# Refining a minibinder against a Staphylococcaceae MPN domain protein

The starting design is a 63-residue minibinder that includes an N-terminal hydrophobic strand, an aspartate-rich loop, a second strand and a helix near the C terminus. It has no reliably predicted position on its target, an MPN domain-containing protein from Staphylococcaceae.

Target sequence: MIDIPLDIDKPRERLMIYGADKLTNQELLSLIIGTGVRDESVYQVSENLLNQVDNIKDLRYLTLQELTQVKGIGDKKAATMLAVIELAQRMHTHSLEQRIKIKSPQCVADLLMERMRYFTQEHFIVLMLNTKNYVIHEQTIFIGSLNASIVHPREIFREAIKRSAANIIVVHIGMKN

Starting design: DYYLLIIIFQIKDDDDDDDDVDFLVRIYFFDDDDKKPKDKIEYVDNVDELYIVFQDAWNRYRR

In silico complex, binder last:
């Protein structure tokens, strides 16, 4: 109030002072949605949106129609939400390096088959494992047709040795026929 | 309609030289019609040969 020029209860000001990791989901959504409507503050609109799902991760299943049924969310705000959700999915899919233990080649196949449901092109993926078979690094080398000029095995294996990897798993995901 | 070609390179510590790193290579092939993985075990002692082993396995599947 008096000692701070910004209202520390507002999500934008809390983000500036404490960082985004200290904000609640409601506060984050309020920043993304931006404004409320005549009858509902942006905080109430955000709460109404959160009440549509049991878990924050389930926002990814909401359709445009379901979003616009939330009071305070019209086409513009719904489009913004869909764009944010898509970006979050792309960021999450890019990083799959934590605490996955590979006990067999079948384990790798099972893990990647769930991701393959969304693949439309060939993928060349490198997994680096420690001596306990935990994945310590994952790298997608290319998407699409294999291009020898962009795959450098010496650099891949040098990186594995630098990271103290015990195993390197190379996976090529392709289409039959 | 998808297949997986999985190649596992086990790094063996051969302390003689940085250029002389031994690998045990296991190649597994999975598709949705053939539940048994096809595997092949190869010794490779040259990093440049590892890429060739990969391409040969990939071409072998494509026939």
């Amino acid at each position: 109030m008096i000692d701070i020029p910004l209202d520390i209860d507002k999500p934008r000001e809390r983000l500036m002072i404490y960082g985004a990791d200290k904000l609640t989901n409601q506060e984050l959504l309020s920043l993304i949605i931006g404004t409320g409507v005549r009858d509902e503050s942006v905080y109430q609109v955000s709460e109404n949106l959160l009440n549509q799902v049991d878990n924050i991760k389930d926002l990814r299943y909401l359709t445009l129609q379901e979003l616009t049924q939330v009071k305070g969310i019209g086409d513009k705000k719904a489009a913004t939400m869909l764009a944010v959700i898509e970006l979050a999915q792309r960021m999450h899919t890019h990083s799959l390096e934590q605490r996955i233990k590979i006990k067999s080649p079948q384990c790798v196949a099972d893990l990647l088959m769930e991701r393959m449901r969304y693949f439309t092109q060939e993928h060349f993926i490198v997994l680096m494992l420690n001596t306990k078979n935990y994945v310590i690094h994952e790298q997608t080398i290319f998407i699409g047709s294999l291009n020898a000029s962009i795959v450098h095995p010496r650099e891949i294996f040098r990186e594995a040795i630098k990271r103290s990897a015990a195993n390197i798993i190379v996976v090529h995901i392709g289409m039959k026929n | 309609d998808y297949y997986l070609l999985i190649i596992i390179f086990q790094i063996k510590d051969d302390d003689d030289d940085d250029d002389d790193v031994d690998f045990l290579v296991r190649i597994y092939f999975f598709d949705d019609d053939d539940k048994k993985p096809k595997d092949k075990i190869e010794y490779v002692d040259n990093v440049d040969e590892l890429y060739i082993v990969f391409q040969d396995a990939w071409n072998r599947y494509r026939r």

All structures and binding changes here are computed from modelled interfaces, not measured. Each mutant is built on the best design so far, the incumbent, and compared with it. Residues numbered up to 63 are the binder's, and those above 100 are the target's.

## W58L

W58L leaves predicted affinity about unchanged. Neither tryptophan nor the smaller leucine at this helix position gives a dependable pose, so there are no contacts to interpret. The starting design remains the incumbent.

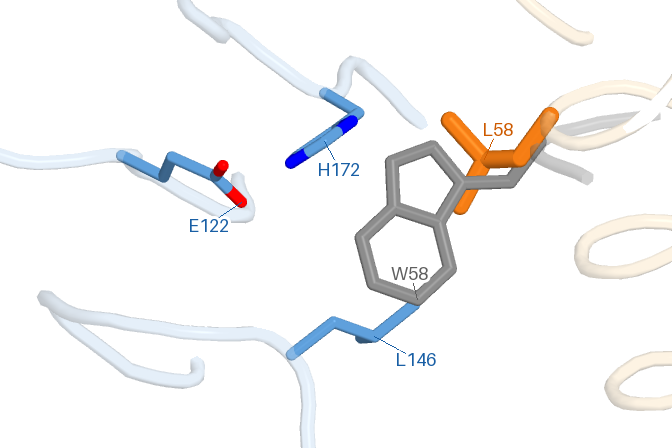
W58L near target E122, L146 and H172, with the old side chain gray, the new one orange and target residues blue. In every panel, a dashed line is a polar contact in that particular model; the text follows the consensus of the predictions, so the two can differ.

## F54Y

With F54Y, the modelled interface improves. The helix phenylalanine had no settled placement, whereas tyrosine packs against target F124, L146 and H172 and hydrogen bonds to H172. The added hydroxyl probably gives the ring a specific polar partner, helping to fix its orientation. F54Y is carried forward.

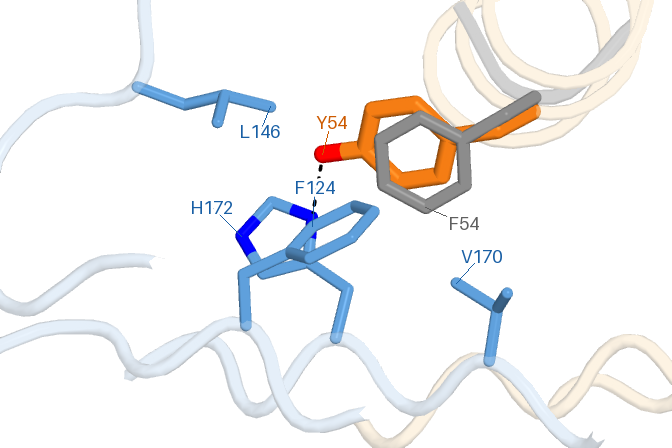
F54Y with target F124, L146, V170 and H172.

## Y61W

The predicted effect of Y61W is positive. Neither aromatic residue makes a consistent target contact from this spot late in the helix. Binder I11 gains packing against target F157, but the contacts do not explain how the mutation helps. This mutant becomes the incumbent.

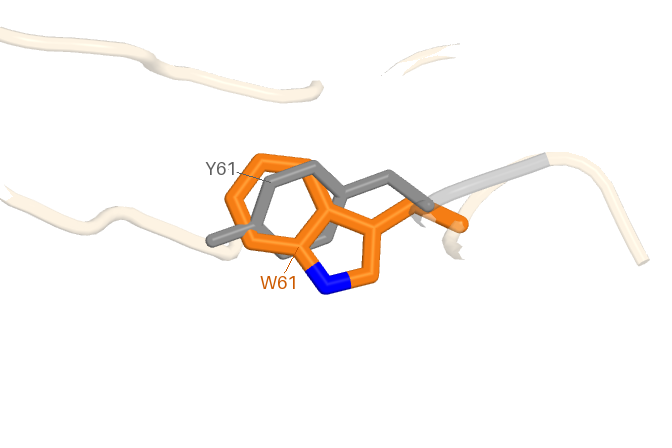
Y61W, with no target residue close enough to be drawn.

## I7V

Predicted affinity decreases with I7V. Both residues make the same backbone hydrogen bond from the binder's first strand to target V170. The contacts therefore leave the loss unexplained, though the missing methyl group may support the binder's own packing. I7 stays.

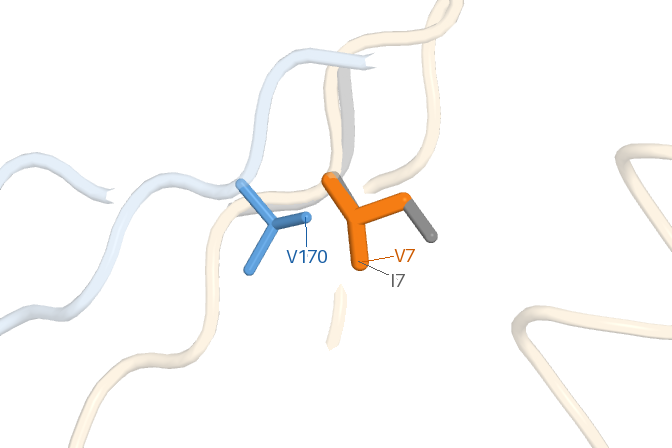
I7V beside target V170.

## Y2K

Y2K is far inferior by the score. Tyrosine, near the start of the first strand, rests against target M116, and with lysine the binder no longer settles into a clear pose. A flexible, charged side chain seems a poor substitute for a ring lying against methionine. The mutation is discarded.

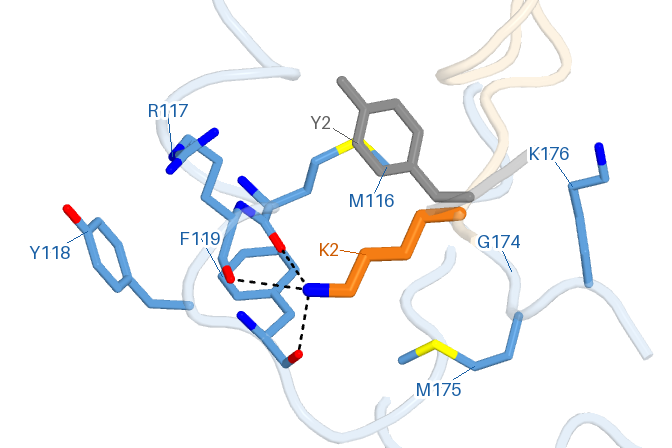
Y2K near target M116, R117, Y118, F119 and K176.

## F9I

The modelled interface deteriorates with F9I. Isoleucine preserves this strand position's packing against target F157 and I168 and its backbone bond to I168. Around it, however, binder I11 and F23 lose F157 and V47 loses P153, while L50 and Y51 pick up those partners and Y3 gains G174. The flat ring may organize this hydrophobic cluster better than a branched chain does. F9 is retained.

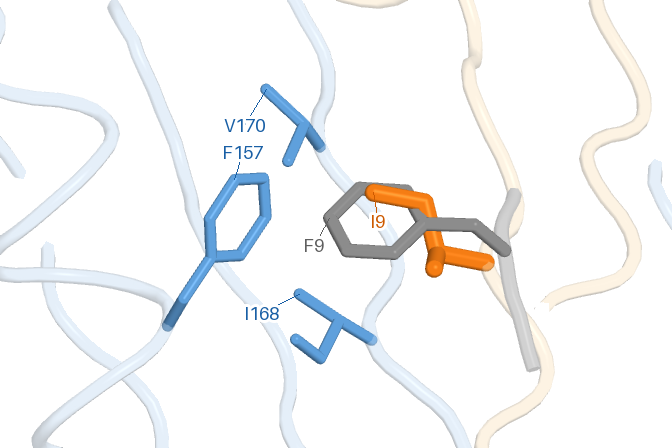
F9I with target F157, I168 and V170.

## Y3K + L4M

Together, Y3K + L4M increase predicted affinity. In the first strand, K3 keeps the tyrosine's backbone bond to target G174 and its packing against K176, and adds M175. M4 keeps the leucine's contacts with target A109 and I173, exchanging V171 for L112 and M113. Flexible methionine may reach the target's helix more easily.

Elsewhere, binder L5, I6 and D31 gain packing contacts while I11, D48 and Y51 lose some. Neither mutation can be credited alone, and both enter the incumbent.

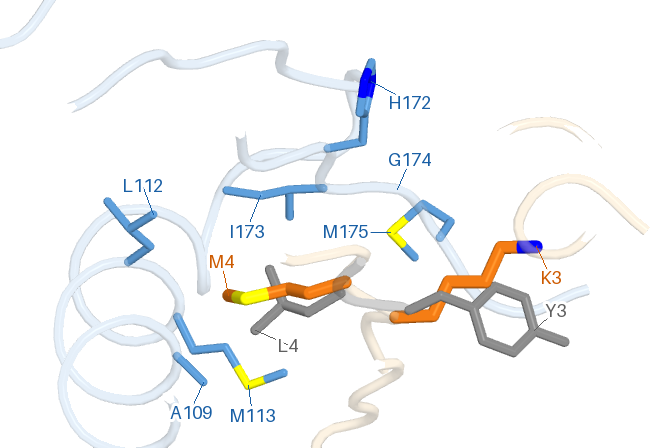
Y3K + L4M among target A109, L112, M113, I173, G174 and M175.

## F9Y

F9Y has a negative predicted effect. Tyrosine keeps the backbone bond to target I168 and the packing against I168 and V170, but loses F157. Binder Y54 also loses V170. Since both isoleucine and tyrosine fall short, this site appears to prefer a ring that is entirely nonpolar. The incumbent stands.

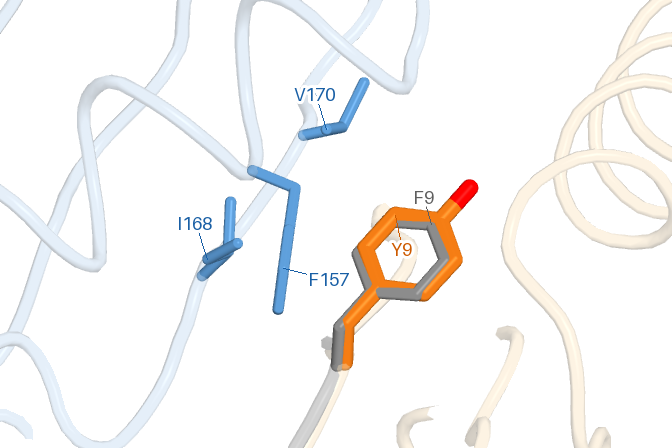
F9Y with target F157, I168 and V170.

## I8V

I8V is about level with the incumbent by the score. Either side chain packs from the first strand against target I169, which suggests the extra methyl group matters little here. Binder Y2 loses a hydrogen bond to the backbone of target F119, with no evident cost. I8 is kept.

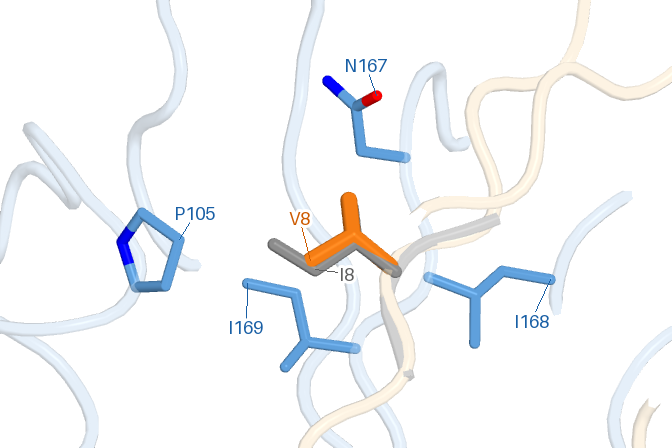
I8V near target P105, N167, I168 and I169.

## D1N + R63M

The predicted effect of D1N + R63M is neutral. At the N terminus, asparagine keeps the aspartate's backbone bond to target K176 but loses its packing there. At the C terminus, arginine only grazes target N177, and methionine finds no lasting partner. These terminal charges seem to contribute little, and neither mutation is adopted.

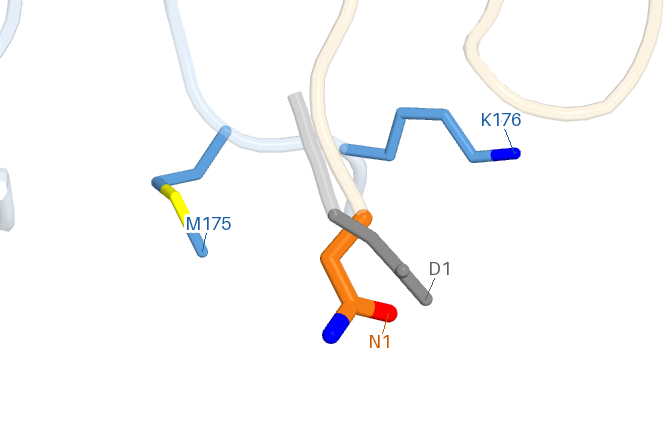
D1N beside target M175 and K176.

## L50A

L50A is superior by the score. This helix position packs against target F157 both before and after. Binder Y54 gains contact with target F124, while V47 loses R154. A smaller side chain may let the helix settle more comfortably against the target. L50A joins the incumbent.

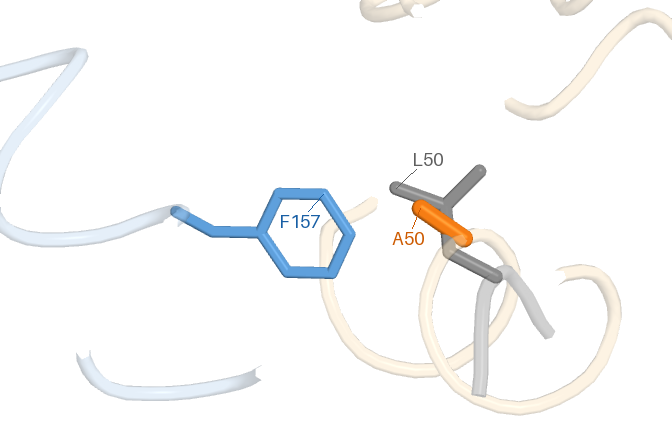
L50A against target F157.

## Y2K + D48A

Predicted affinity decreases sharply with Y2K + D48A. Y2 had packed against target M113, M116 and M175 and hydrogen bonded to the backbones of M116 and F119. K2 instead makes a backbone bond to target K176. In the helix, A48 cannot form the aspartate's salt bridge with target R154.

The pose shifts: the backbone bond to target G174 passes from binder K3 to M4, suggesting that the strand slips along its partner. Y2K was already very costly alone, so the share due to D48A is unknown. Both are rejected.

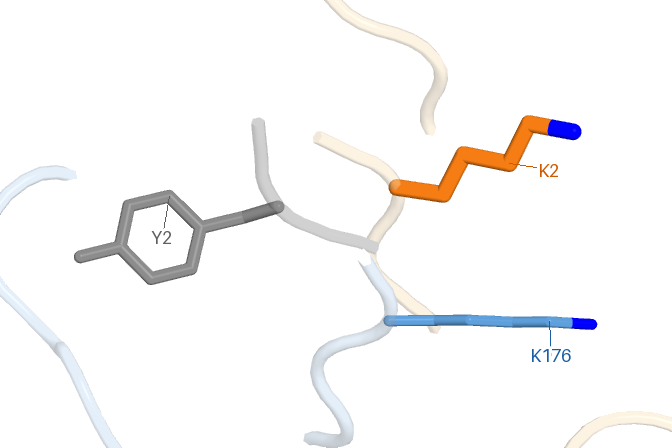
Y2K beside target K176, with the old binder laid onto the new pose.

## L5M + F9I

With L5M + F9I, the modelled interface deteriorates greatly. M5 reproduces the leucine's backbone bond and packing with target H172. I9 keeps F157 and the backbone bond to I168, but loses the ring's packing against I168 and V170. Next along the strand, binder Q10 and I11 lose packing against target N167 and A166.

A loosened strand end would fit the earlier F9I result, although L5M may also contribute. The incumbent is unchanged.

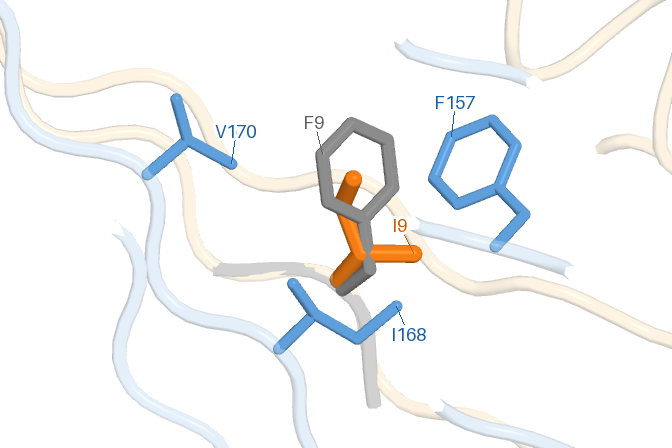
F9I, from the L5M + F9I mutant, with target F157, I168 and V170.

## M4S

M4S has a strongly negative predicted effect. Methionine reaches from the first strand to target A109, M113, V171 and I173, while serine only brushes H172 and I173. Binder D31 also loses its packing against target K176. Small, polar serine probably leaves empty a hydrophobic space that leucine or methionine can occupy. M4 stays.

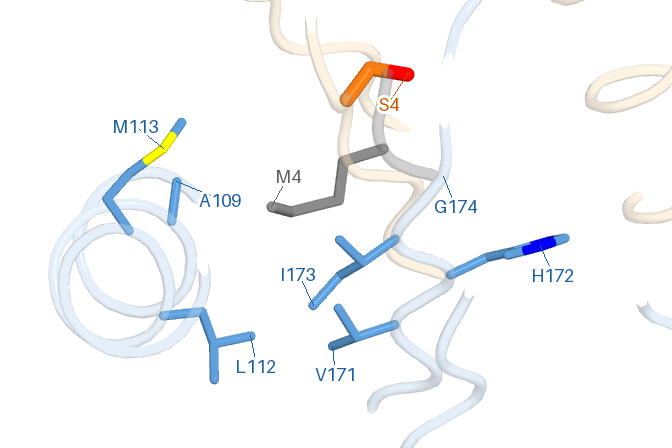
M4S among target A109, L112, M113, V171, H172 and I173.

## W58L

On the current incumbent, W58L increases predicted affinity. Leucine packs against target H172 as tryptophan did, and binder R62 gains a salt bridge with target E122. Removing bulk may let the end of the helix approach more closely. The same mutation made no difference in the starting design, perhaps because there was no stable pose to refine. This time it is carried forward.

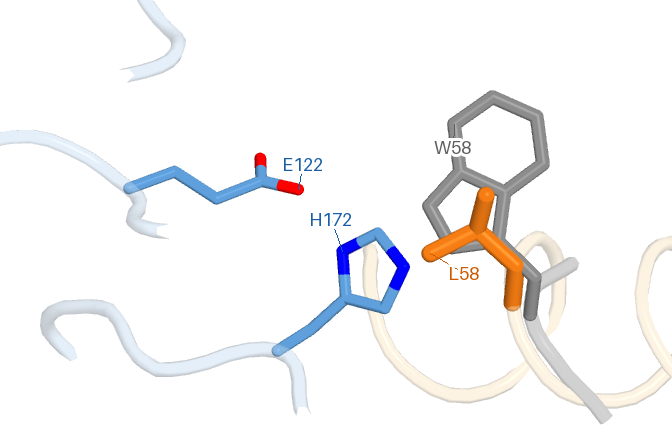
W58L with target E122 and H172.

## I7V + D18I

The I7V + D18I mutant is far inferior by the score. V7 loses the isoleucine's backbone bond to target V170 and packs against V108 instead. In the acidic loop, D18 had rested against target I161, but the more hydrophobic I18 makes no persistent contact.

The pose moves, with binder Y2 bonding to the backbone of target K176 and M4 replacing K3 at G174. This pair alone cannot show which mutation is responsible, and neither is kept.

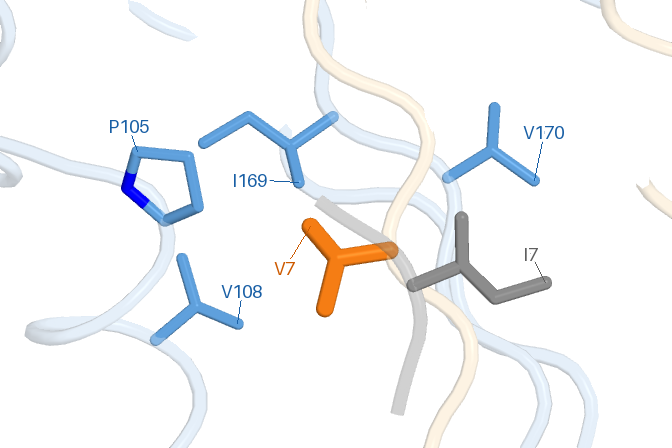
I7V, from the I7V + D18I mutant, near target P105, V108, I169 and V170, with the old binder laid onto the new pose.

## I7V

I7V alone also causes a large decrease in predicted affinity. Valine again trades the backbone bond to target V170 for packing against V108, and the strand shifts in the same way. D18I is therefore not needed for that disruption. Valine loses on both backgrounds tested, so isoleucine may help seat the strand, although the earlier mutant kept its V170 bond. I7 is retained.

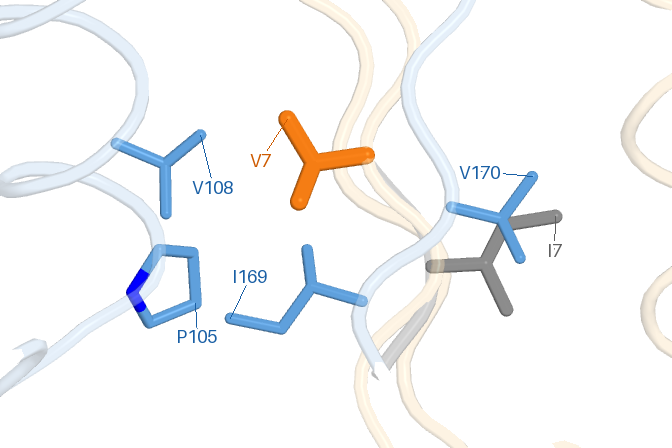
I7V near target P105, V108, I169 and V170.

## The final design and what the target wants

The best design carries Y3K + L4M + L50A + F54Y + W58L + Y61W. It is far superior to the start by the score, and its interface is predicted with confidence.

Final design: DYKMLIIIFQIKDDDDDDDDVDFLVRIYFFDDDDKKPKDKIEYVDNVDEAYIVYQDALNRWRR

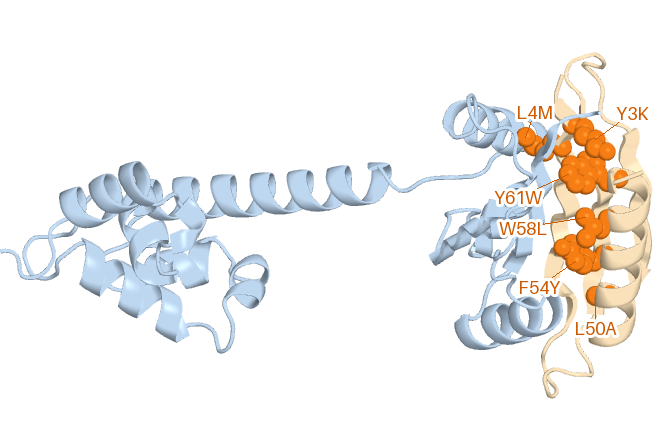
The final complex, with the target pale blue, the binder pale orange and side chains that differ from the start as orange spheres.

The predictions favor a binder that pairs a strand with the target's own. Binder positions 1, 3, 5, 7, 9 and 11 make backbone hydrogen bonds to target K176, G174, H172, V170, I168 and A166, respectively. Along this strand, the preferred side chains are tyrosine at 2 near target M113, a long hydrophobic residue at 4 against A109, V171 and I173, isoleucine at 7, and phenylalanine at 9 against F157, I168 and V170. Position 8 accepts isoleucine or valine.

On the binder's helix, the predictions favor tyrosine at 54 to hydrogen bond with target H172, alanine at 50 against F157, and leucine at 58 against H172. Tryptophan is favored at 61, and in the final model it packs against target E122, H172, I173 and G174.

The final model also places binder Y28 and F30 against target P105. Salt bridges join binder D31, D32 and D33 to target K176, D48 to R154, and R62 to E122. The individual value of these contacts is untested.

The changes to avoid are lysine at 2, serine at 4, valine at 7, and isoleucine or tyrosine at 9. All lie in the pairing strand, where even one lost methyl group can be costly in the model.